A minibinder for the calponin-homology domain of smoothelin-like protein 2

The surface we are looking at lies on the calponin-homology domain of human smoothelin-like protein 2. It takes in the start of the first helix, the largely nonpolar face of a helix near the end of the chain, and an acidic stretch of loop and helix with an exposed leucine. Across it lies a two-helix minibinder of 67 residues.

Here is the target: SSIKQILLEWCRSKTLGYQHVDLQNFSSSWSDGMAFCALVHSFFPDAFDYNSLSPTQRQKNFELAFTMAENLANCERLIEVEDMMVMGRKPDPMCVFTYVQSLYNHLR

And here is the starting binder: SLKEQVDAIFEAALKALKAYLKARREGGGDPKELERLYKRFRRLFKKLDRFFDEEIFPALRKALLAQ

Computed backbone of the complex, before any changes:
């Protein structure tokens, strides 16, 4: 759909140059938390050290991204860290899209 | 306005998702209730997607072509 395509392209634009980020969808591409961290960092580059993050530390990555979005952009938690951990490598794309759209609304 | 309409649909979808995820995390719930909550979220998500394709995107394209 066009709304998904437009939002994904915006996310790609904001995360250009960020290591470990390859946005192809609203599911597996977000499963290690790096894309969430990159997106938030692109708006608050002094808030944390992106280059110290690892895609293998999924839980830490989700906690950092969701906390920073809430504290710095007033983006309420919609998906909890537990939700992302339980959904695994292929999180529900409707859930991820809805949260990323909320990020767009609060970050842009 | 189109913005007000899309915002209203999105807010409804967001609330429905939050309700579904909360019920899912709390566990032990009635499987039929979890299914109902997810279906409501899915219906609102599809409404948002259709509204964007049918109303928002054509208006954006029209504005770009008018430049």
């Amino acid at each position: 759909s066009s709304i998904k395509q437009i939002l994904l392209e915006w996310c790609r634009s904001k995360t250009l140059g960020y290591q470990h980020v390859d946005l192809q969808n609203f599911s597996s591409s977000w499963s290690d938390g790096m894309a969430f961290c990159a997106l938030v960092h692109s708006f608050f580059p002094d808030a944390f050290d992106y280059n110290s993050l690892s895609p293998t530390q999924r839980q830490k990555n989700f906690e950092l991204a969701f906390t920073m979005a809430e504290n710095l952009a007033n983006c309420e938690r919609l998906i909890e860290v537990e939700d992302m951990m339980v959904m695994g490598r292929k999180p529900d794309p409707m859930c991820v899209f809805t949260y990323v759209q909320s990020l767009y609304n609060h970050l842009r | 306005s189109l913005k007000e309409q899309v915002d209203a649909i999105f807010e409804a979808a967001l609330k429905a998702l939050k309700a579904y995820l909360k019920a899912r995390r709390e566990g032990g719930g009635d499987p039929k209730e979890l299914e109902r909550l997810y279906k409501r979220f899915r219906r609102l998500f599809k409404k948002l997607d259709r509204f964007f394709d049918e109303e928002i995107f054509p208006a954006l394209r029209k504005a770009l072509l008018a430049q």

Every structure and change in binding that follows is computed, and none has been checked by measurement.

The binder's first helix sets Phe10, Leu14, Leu17 and Leu21 against the target, while its Lys18 and Arg25 pair with target Glu76 and Asp83. Its second helix gathers Tyr38, Phe41 and Phe45 around target Met94, then brings Phe52 and Phe57 to the target's first helix. Each variant is made from the best design so far and compared with it.

We begin with phenylalanine 52 to valine, which is predicted to make the binder bind worse. The ring spans target Ser2, Ile3 and Ile6, whereas valine reaches only Ile3. Valine is still nonpolar, so the likely problem is its length. We keep Phe52.

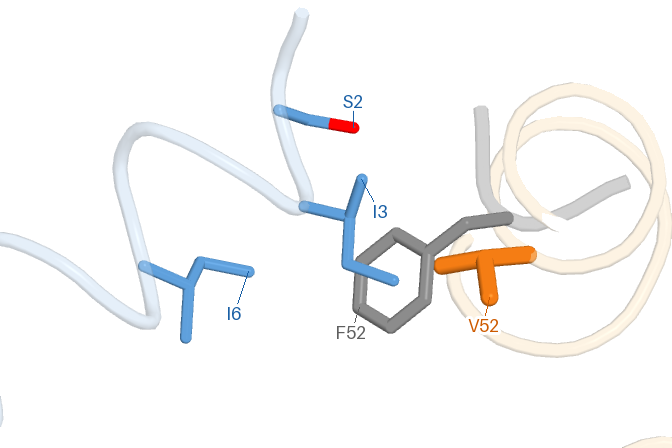
Phenylalanine 52 to valine, with the old side chain in gray, the new one in orange, and target Ser2, Ile3 and Ile6 in blue. These views use one predicted model apiece and draw its polar contacts as dashes; the text counts only contacts that most of the models share.

Introducing phenylalanine 10 to isoleucine, phenylalanine 41 to tyrosine and leucine 60 to isoleucine lowers the predicted affinity sharply. Beforehand, Phe10 rests on target Thr98, Gln101 and Ser102, Phe41 rests on target Met94, Cys95 and Thr98, and Leu60 has no lasting contact. The variant cannot be placed reliably on the target, so we cannot assign the loss to any one mutation, and we keep none.

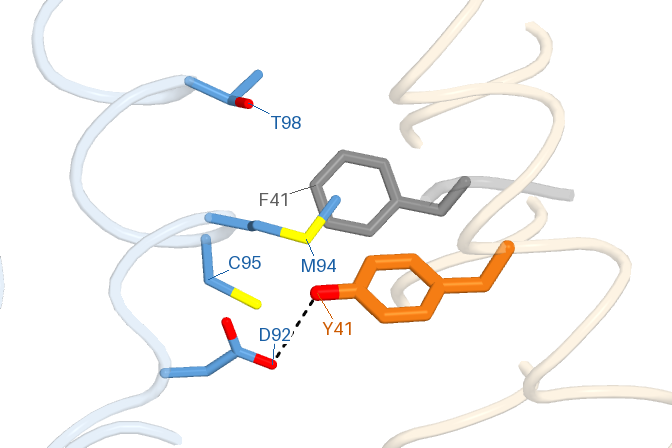
Phenylalanine 41 to tyrosine, with target Asp92, Met94, Cys95 and Thr98.

Now take phenylalanine 45 to tyrosine. The computed verdict is a gain. The ring stays against target Met94 and Phe97, and simple packing with target Lys4 becomes a hydrogen bond. A hydroxyl plausibly suits this border between nonpolar and charged surface, at least in this design. This becomes the best design so far.

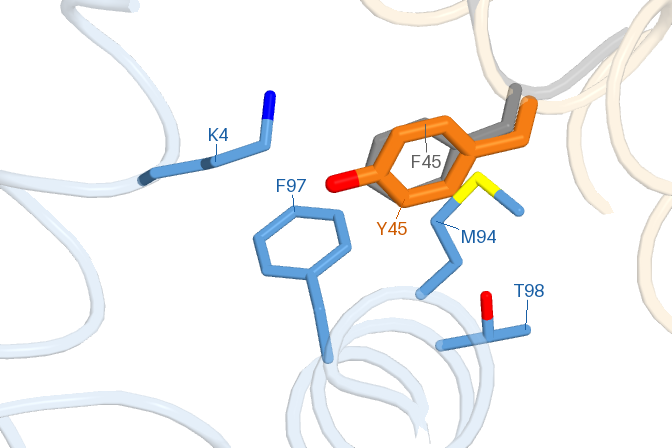
Phenylalanine 45 to tyrosine, with target Lys4, Met94, Phe97 and Thr98.

With leucine 21 to tyrosine and tyrosine 38 to arginine, modelled engagement of the target wanes greatly. Leu21 normally touches target Ile79 and Asp83, while Tyr38 hydrogen-bonds to target Asp92 and leans on Met94. No trustworthy arrangement emerges to show what the replacements do, and both are dropped.

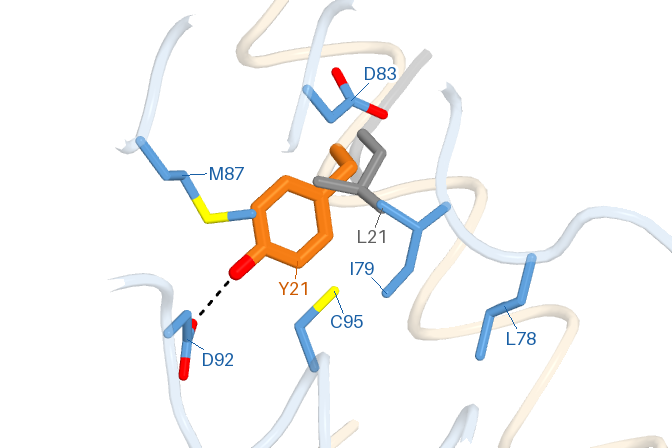
Leucine 21 to tyrosine, with target residues including Ile79, Asp83 and Met87.

The binder is next changed by leucine 21 to isoleucine, arginine 25 to asparagine and phenylalanine 52 to leucine. What follows is a large predicted impairment. Uncharged asparagine cannot replace the salt bridge from Arg25 to target Asp83, and the other mutations reshape side chains facing target Ile79 and Ile3. The new complex is too uncertain to separate these effects, and we set it aside.

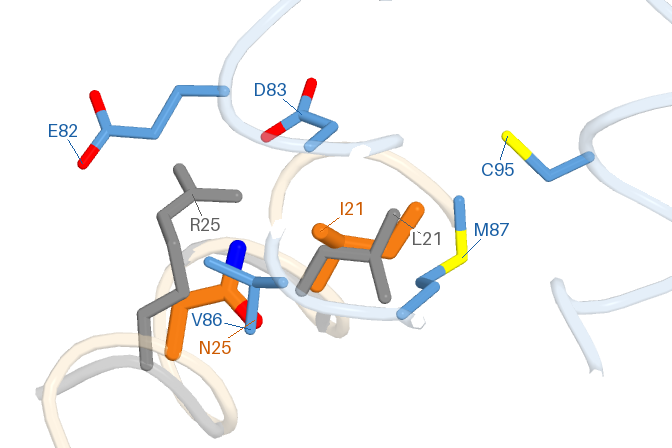
Leucine 21 to isoleucine and arginine 25 to asparagine near target Glu82, Asp83 and Met87, with the old binder laid onto the new pose.

The thing to know about tyrosine 38 to arginine, on its own, is that it greatly weakens the predicted interaction. You might expect arginine to pair with target Asp92, but it finds no stable partner, and both the hydrogen bond and the packing against target Met94 disappear. The site seems to favor a ring with a polar tip over a flexible charge. Tyr38 stays.

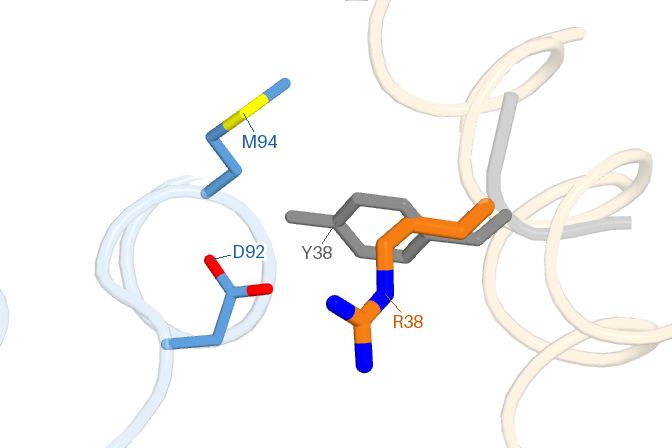
Tyrosine 38 to arginine, with target Asp92 and Met94.

Changing phenylalanine 57 to threonine is expected to make the binder bind worse. In the best design so far, this ring covers target Ser2, Ile3 and Ile6, and the small, polar threonine loses touch with them. Binder Arg61 picks up contacts with target Ser1 and Ile3, apparently without making up the difference. We leave this mutation behind.

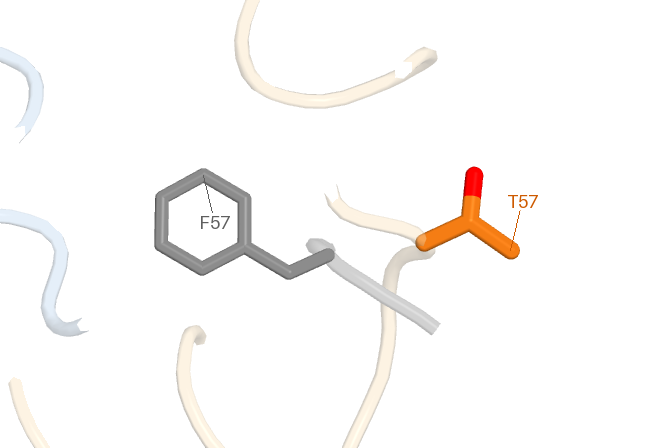
Phenylalanine 57 to threonine, with the old binder laid onto the new pose and no target residue close enough to draw.

Introducing alanine 13 to leucine, leucine 14 to alanine and arginine 42 to glutamate raises the predicted affinity. Leu13 reaches target Thr98, which alanine does not, while Ala14 still touches target Leu78 and Glu42 still touches target Met94. Elsewhere, binder Leu48 settles against target Ile3 and Phe97. The added packing may explain the gain, though no single mutation can claim it. All three are carried forward.

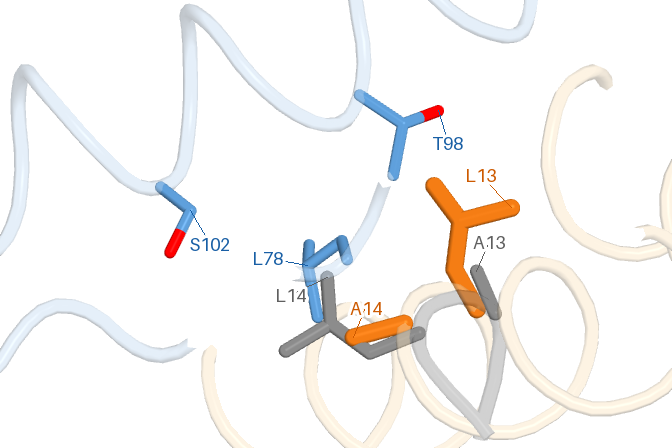
Leucine 14 to alanine and alanine 13 to leucine, with target Leu78, Thr98 and Ser102.

Consider phenylalanine 10 to tyrosine with leucine 21 to lysine. The computed verdict is a heavy loss. Tyr10 hydrogen-bonds to target Gln101 but leaves Thr98 and Ser102. Lys21 abandons target Ile79 and Asp83 for a salt bridge with Glu80 and a hydrogen bond to the Arg77 backbone, and binder Arg25 loses its packing too. New polar bonds seem a poor trade for that close fit, so neither mutation is kept.

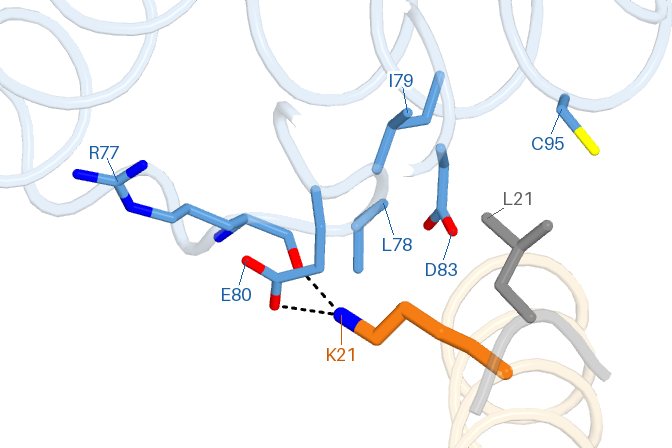
Leucine 21 to lysine, with target residues including Arg77, Ile79, Glu80 and Asp83.

With leucine 13 to methionine and tyrosine 45 to phenylalanine, modelled engagement persists about unchanged. Methionine meets target Thr98 as leucine does, and Phe45 keeps a ring on target Met94 and Phe97. Both replacements preserve the nonpolar contact, which probably explains the tie. Leu13 and Tyr45 remain.

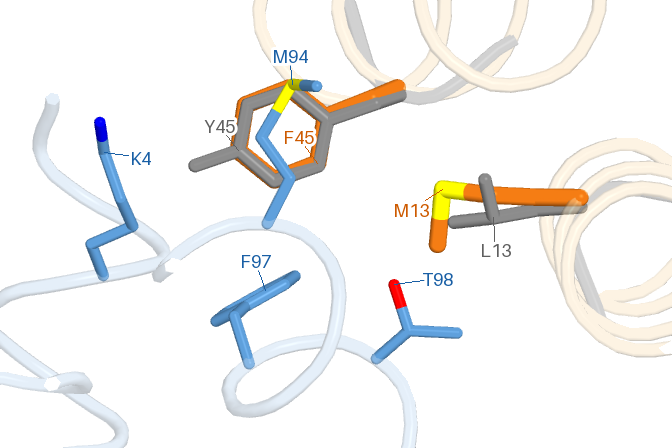
Tyrosine 45 to phenylalanine and leucine 13 to methionine, with target Lys4, Met94, Phe97 and Thr98.

Now the binder is changed by leucine 48 to serine and aspartate 49 to glutamate, and predicted binding is impaired. Serine gives up target Ile3 and Phe97 and only grazes Gln101, while glutamate preserves the salt bridge with target Lys4. Lost nonpolar packing is the likelier cause, although the mutations are not tested apart. We keep neither.

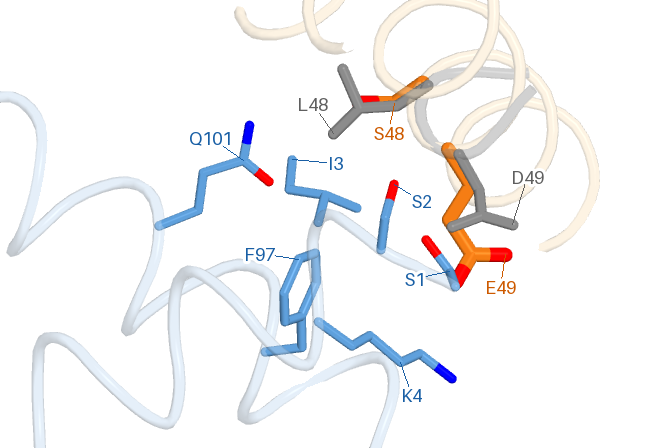
Aspartate 49 to glutamate and leucine 48 to serine, with target residues including Ile3, Lys4 and Phe97.

What to know about tyrosine 45 to phenylalanine alone is that it leaves the predicted interaction much as it is. Either ring lies on target Met94 and Phe97, and in this comparison even the tyrosine shows no hydrogen bond to target Lys4. The hydroxyl's earlier benefit may therefore depend on the surrounding sequence. We stay with Tyr45.

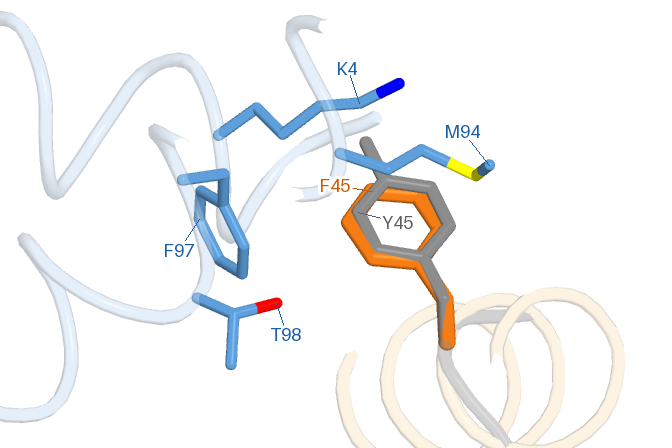
Tyrosine 45 to phenylalanine, with target Lys4, Met94, Phe97 and Thr98.

Together, alanine 14 to serine, lysine 18 to methionine and arginine 24 to valine are predicted to make little difference to binding. Ser14 keeps the contact with target Leu78. Met18 loses the salt bridge to target Glu76 but lies against both Glu76 and Leu78, and Val24 gives up only a glancing touch on target Asp83 and Met87. That salt bridge appears dispensable in this combination. The best design so far stands.

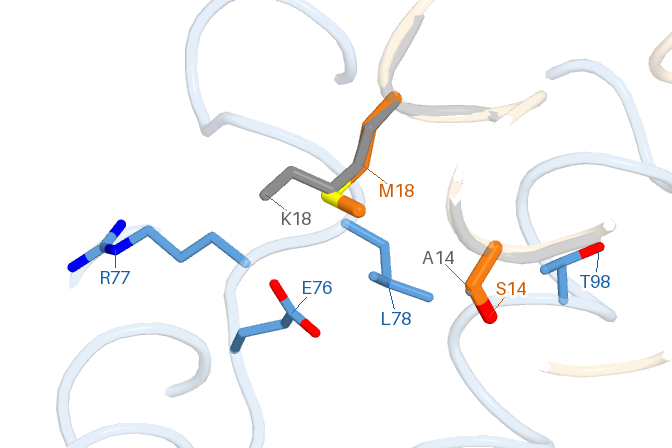
Lysine 18 to methionine and alanine 14 to serine, with target Glu76, Arg77, Leu78 and Thr98.

Introducing leucine 34 to isoleucine and phenylalanine 57 to methionine raises the predicted affinity slightly. Binder position 34 has no regular contact with the target either way. Phe57 by now only brushes target Ser2, whereas methionine sits against it, perhaps because a flexible chain adapts more easily. The credit cannot be divided, and both mutations are carried forward.

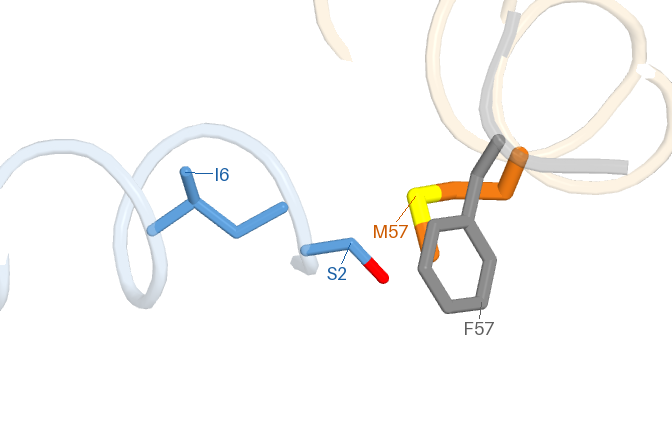
Phenylalanine 57 to methionine, with target Ser2 and Ile6.

Take tyrosine 45 to phenylalanine with lysine 47 to alanine. The computed verdict is neutral. Binder position 47 stays clear of the target, and Phe45 still covers target Met94 and Phe97. Target Lys4 loses both its hydrogen bond from binder Tyr45 and its salt bridge with binder Asp49 at no evident cost, suggesting that the ring matters more than these polar links. Neither mutation is adopted.

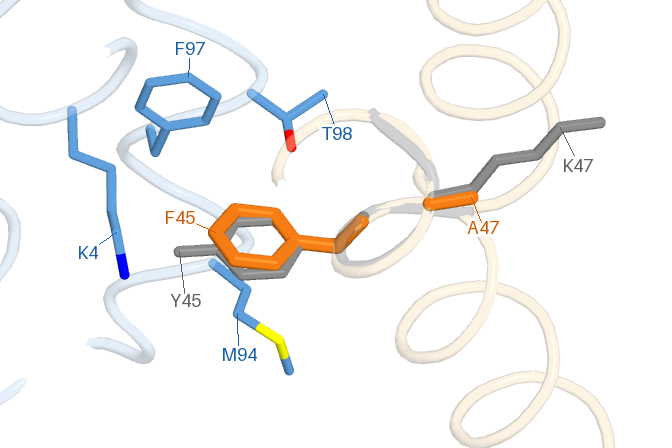
Tyrosine 45 to phenylalanine and lysine 47 to alanine, with target Lys4, Met94, Phe97 and Thr98.

With alanine 14 to valine, modelled engagement holds about level. Both side chains touch target Leu78, as leucine and serine do in other variants, so this position seems to accept a range of sizes. We keep Ala14.

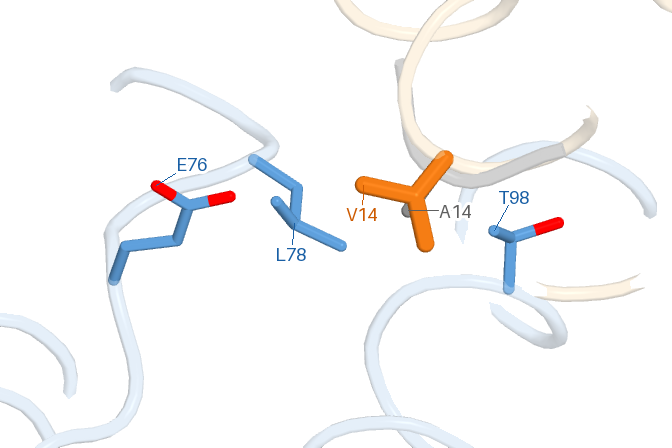
Alanine 14 to valine, with target Glu76, Leu78 and Thr98.

The binder is changed by arginine 61 to tyrosine and leucine 65 to isoleucine, with no net effect on predicted binding. Both positions lie toward the end of its second helix and make no sustained target contact before or after, which fits the result. The best design so far is unchanged.

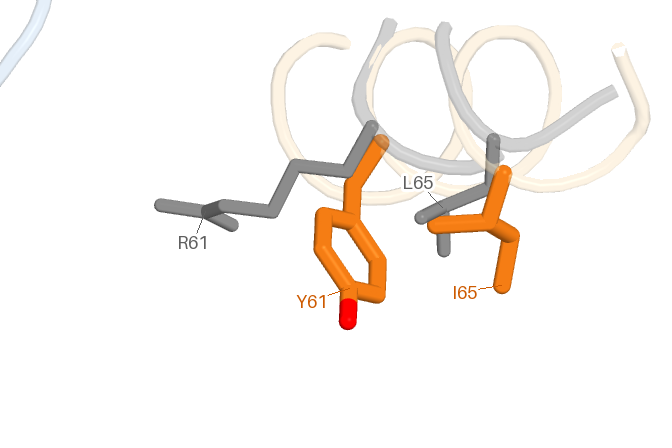
Arginine 61 to tyrosine and leucine 65 to isoleucine, with no target residue close enough to draw.

The thing to know about tyrosine 45 to tryptophan with phenylalanine 52 to asparagine is that the pair greatly weakens the predicted interaction. Tryptophan contacts target Lys4, Met94 and Phe97 and hydrogen-bonds to the Met94 backbone, but neighboring binder Leu48 loses target Ile3 and Phe97. Asn52, like valine earlier, reaches only target Ile3. Crowding by the larger ring, the loss of Phe52, or both could be responsible, and we keep neither mutation.

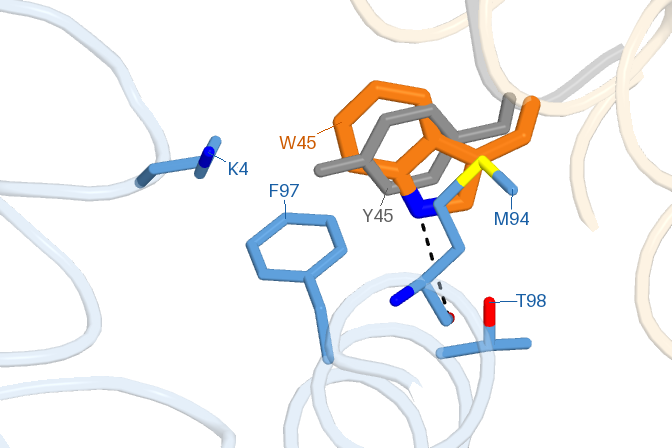
Tyrosine 45 to tryptophan, with target Lys4, Met94, Phe97 and Thr98.

The best design overall therefore carries Leu13, Ala14, Ile34, Glu42, Tyr45 and Met57. It is predicted to bind far better than the start, and its interface is modelled with confidence.

Here is its sequence: SLKEQVDAIFEALAKALKAYLKARREGGGDPKEIERLYKRFERLYKKLDRFFDEEIMPALRKALLAQ

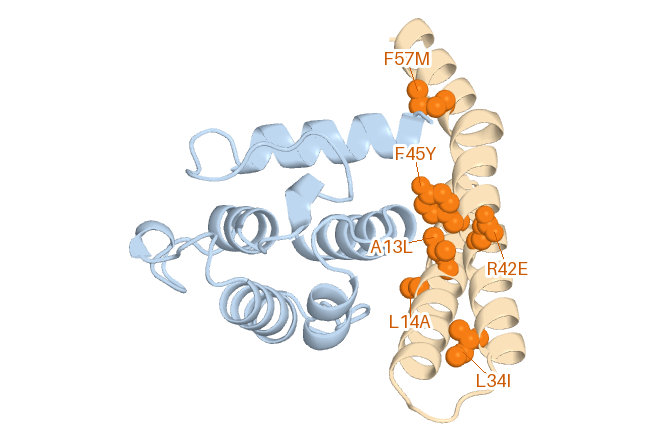
The whole final complex, with the target in pale blue, the binder in pale orange, and side chains that differ from the start as orange spheres.

So what does this target want? The predictions favor broad nonpolar packing, edged with polar contacts. On the binder's second helix, the clearest preferences are Tyr38 against target Asp92 and Met94, and Phe52 across target Ser2, Ile3 and Ile6. Between them, they favor tyrosine or phenylalanine at position 45 over target Met94 and Phe97, and probably a nonpolar residue such as leucine at 48. Position 57 does better with a long nonpolar side chain, methionine or phenylalanine.

The predictions also favor keeping binder Phe10 and Phe41 on the helix bearing target Cys95 and Thr98, with leucine or methionine at binder position 13, and keeping binder Leu21 and Arg25 beside target Asp83, though all of that evidence comes from combined mutations. Binder position 14 looks tolerant, as do 18, 24, 47, 61 and 65 in the combinations tried. What the predictions discourage is shortening the side chains that cover the target's first helix, or trading a well-packed ring or leucine for a charge simply because an opposite charge lies nearby.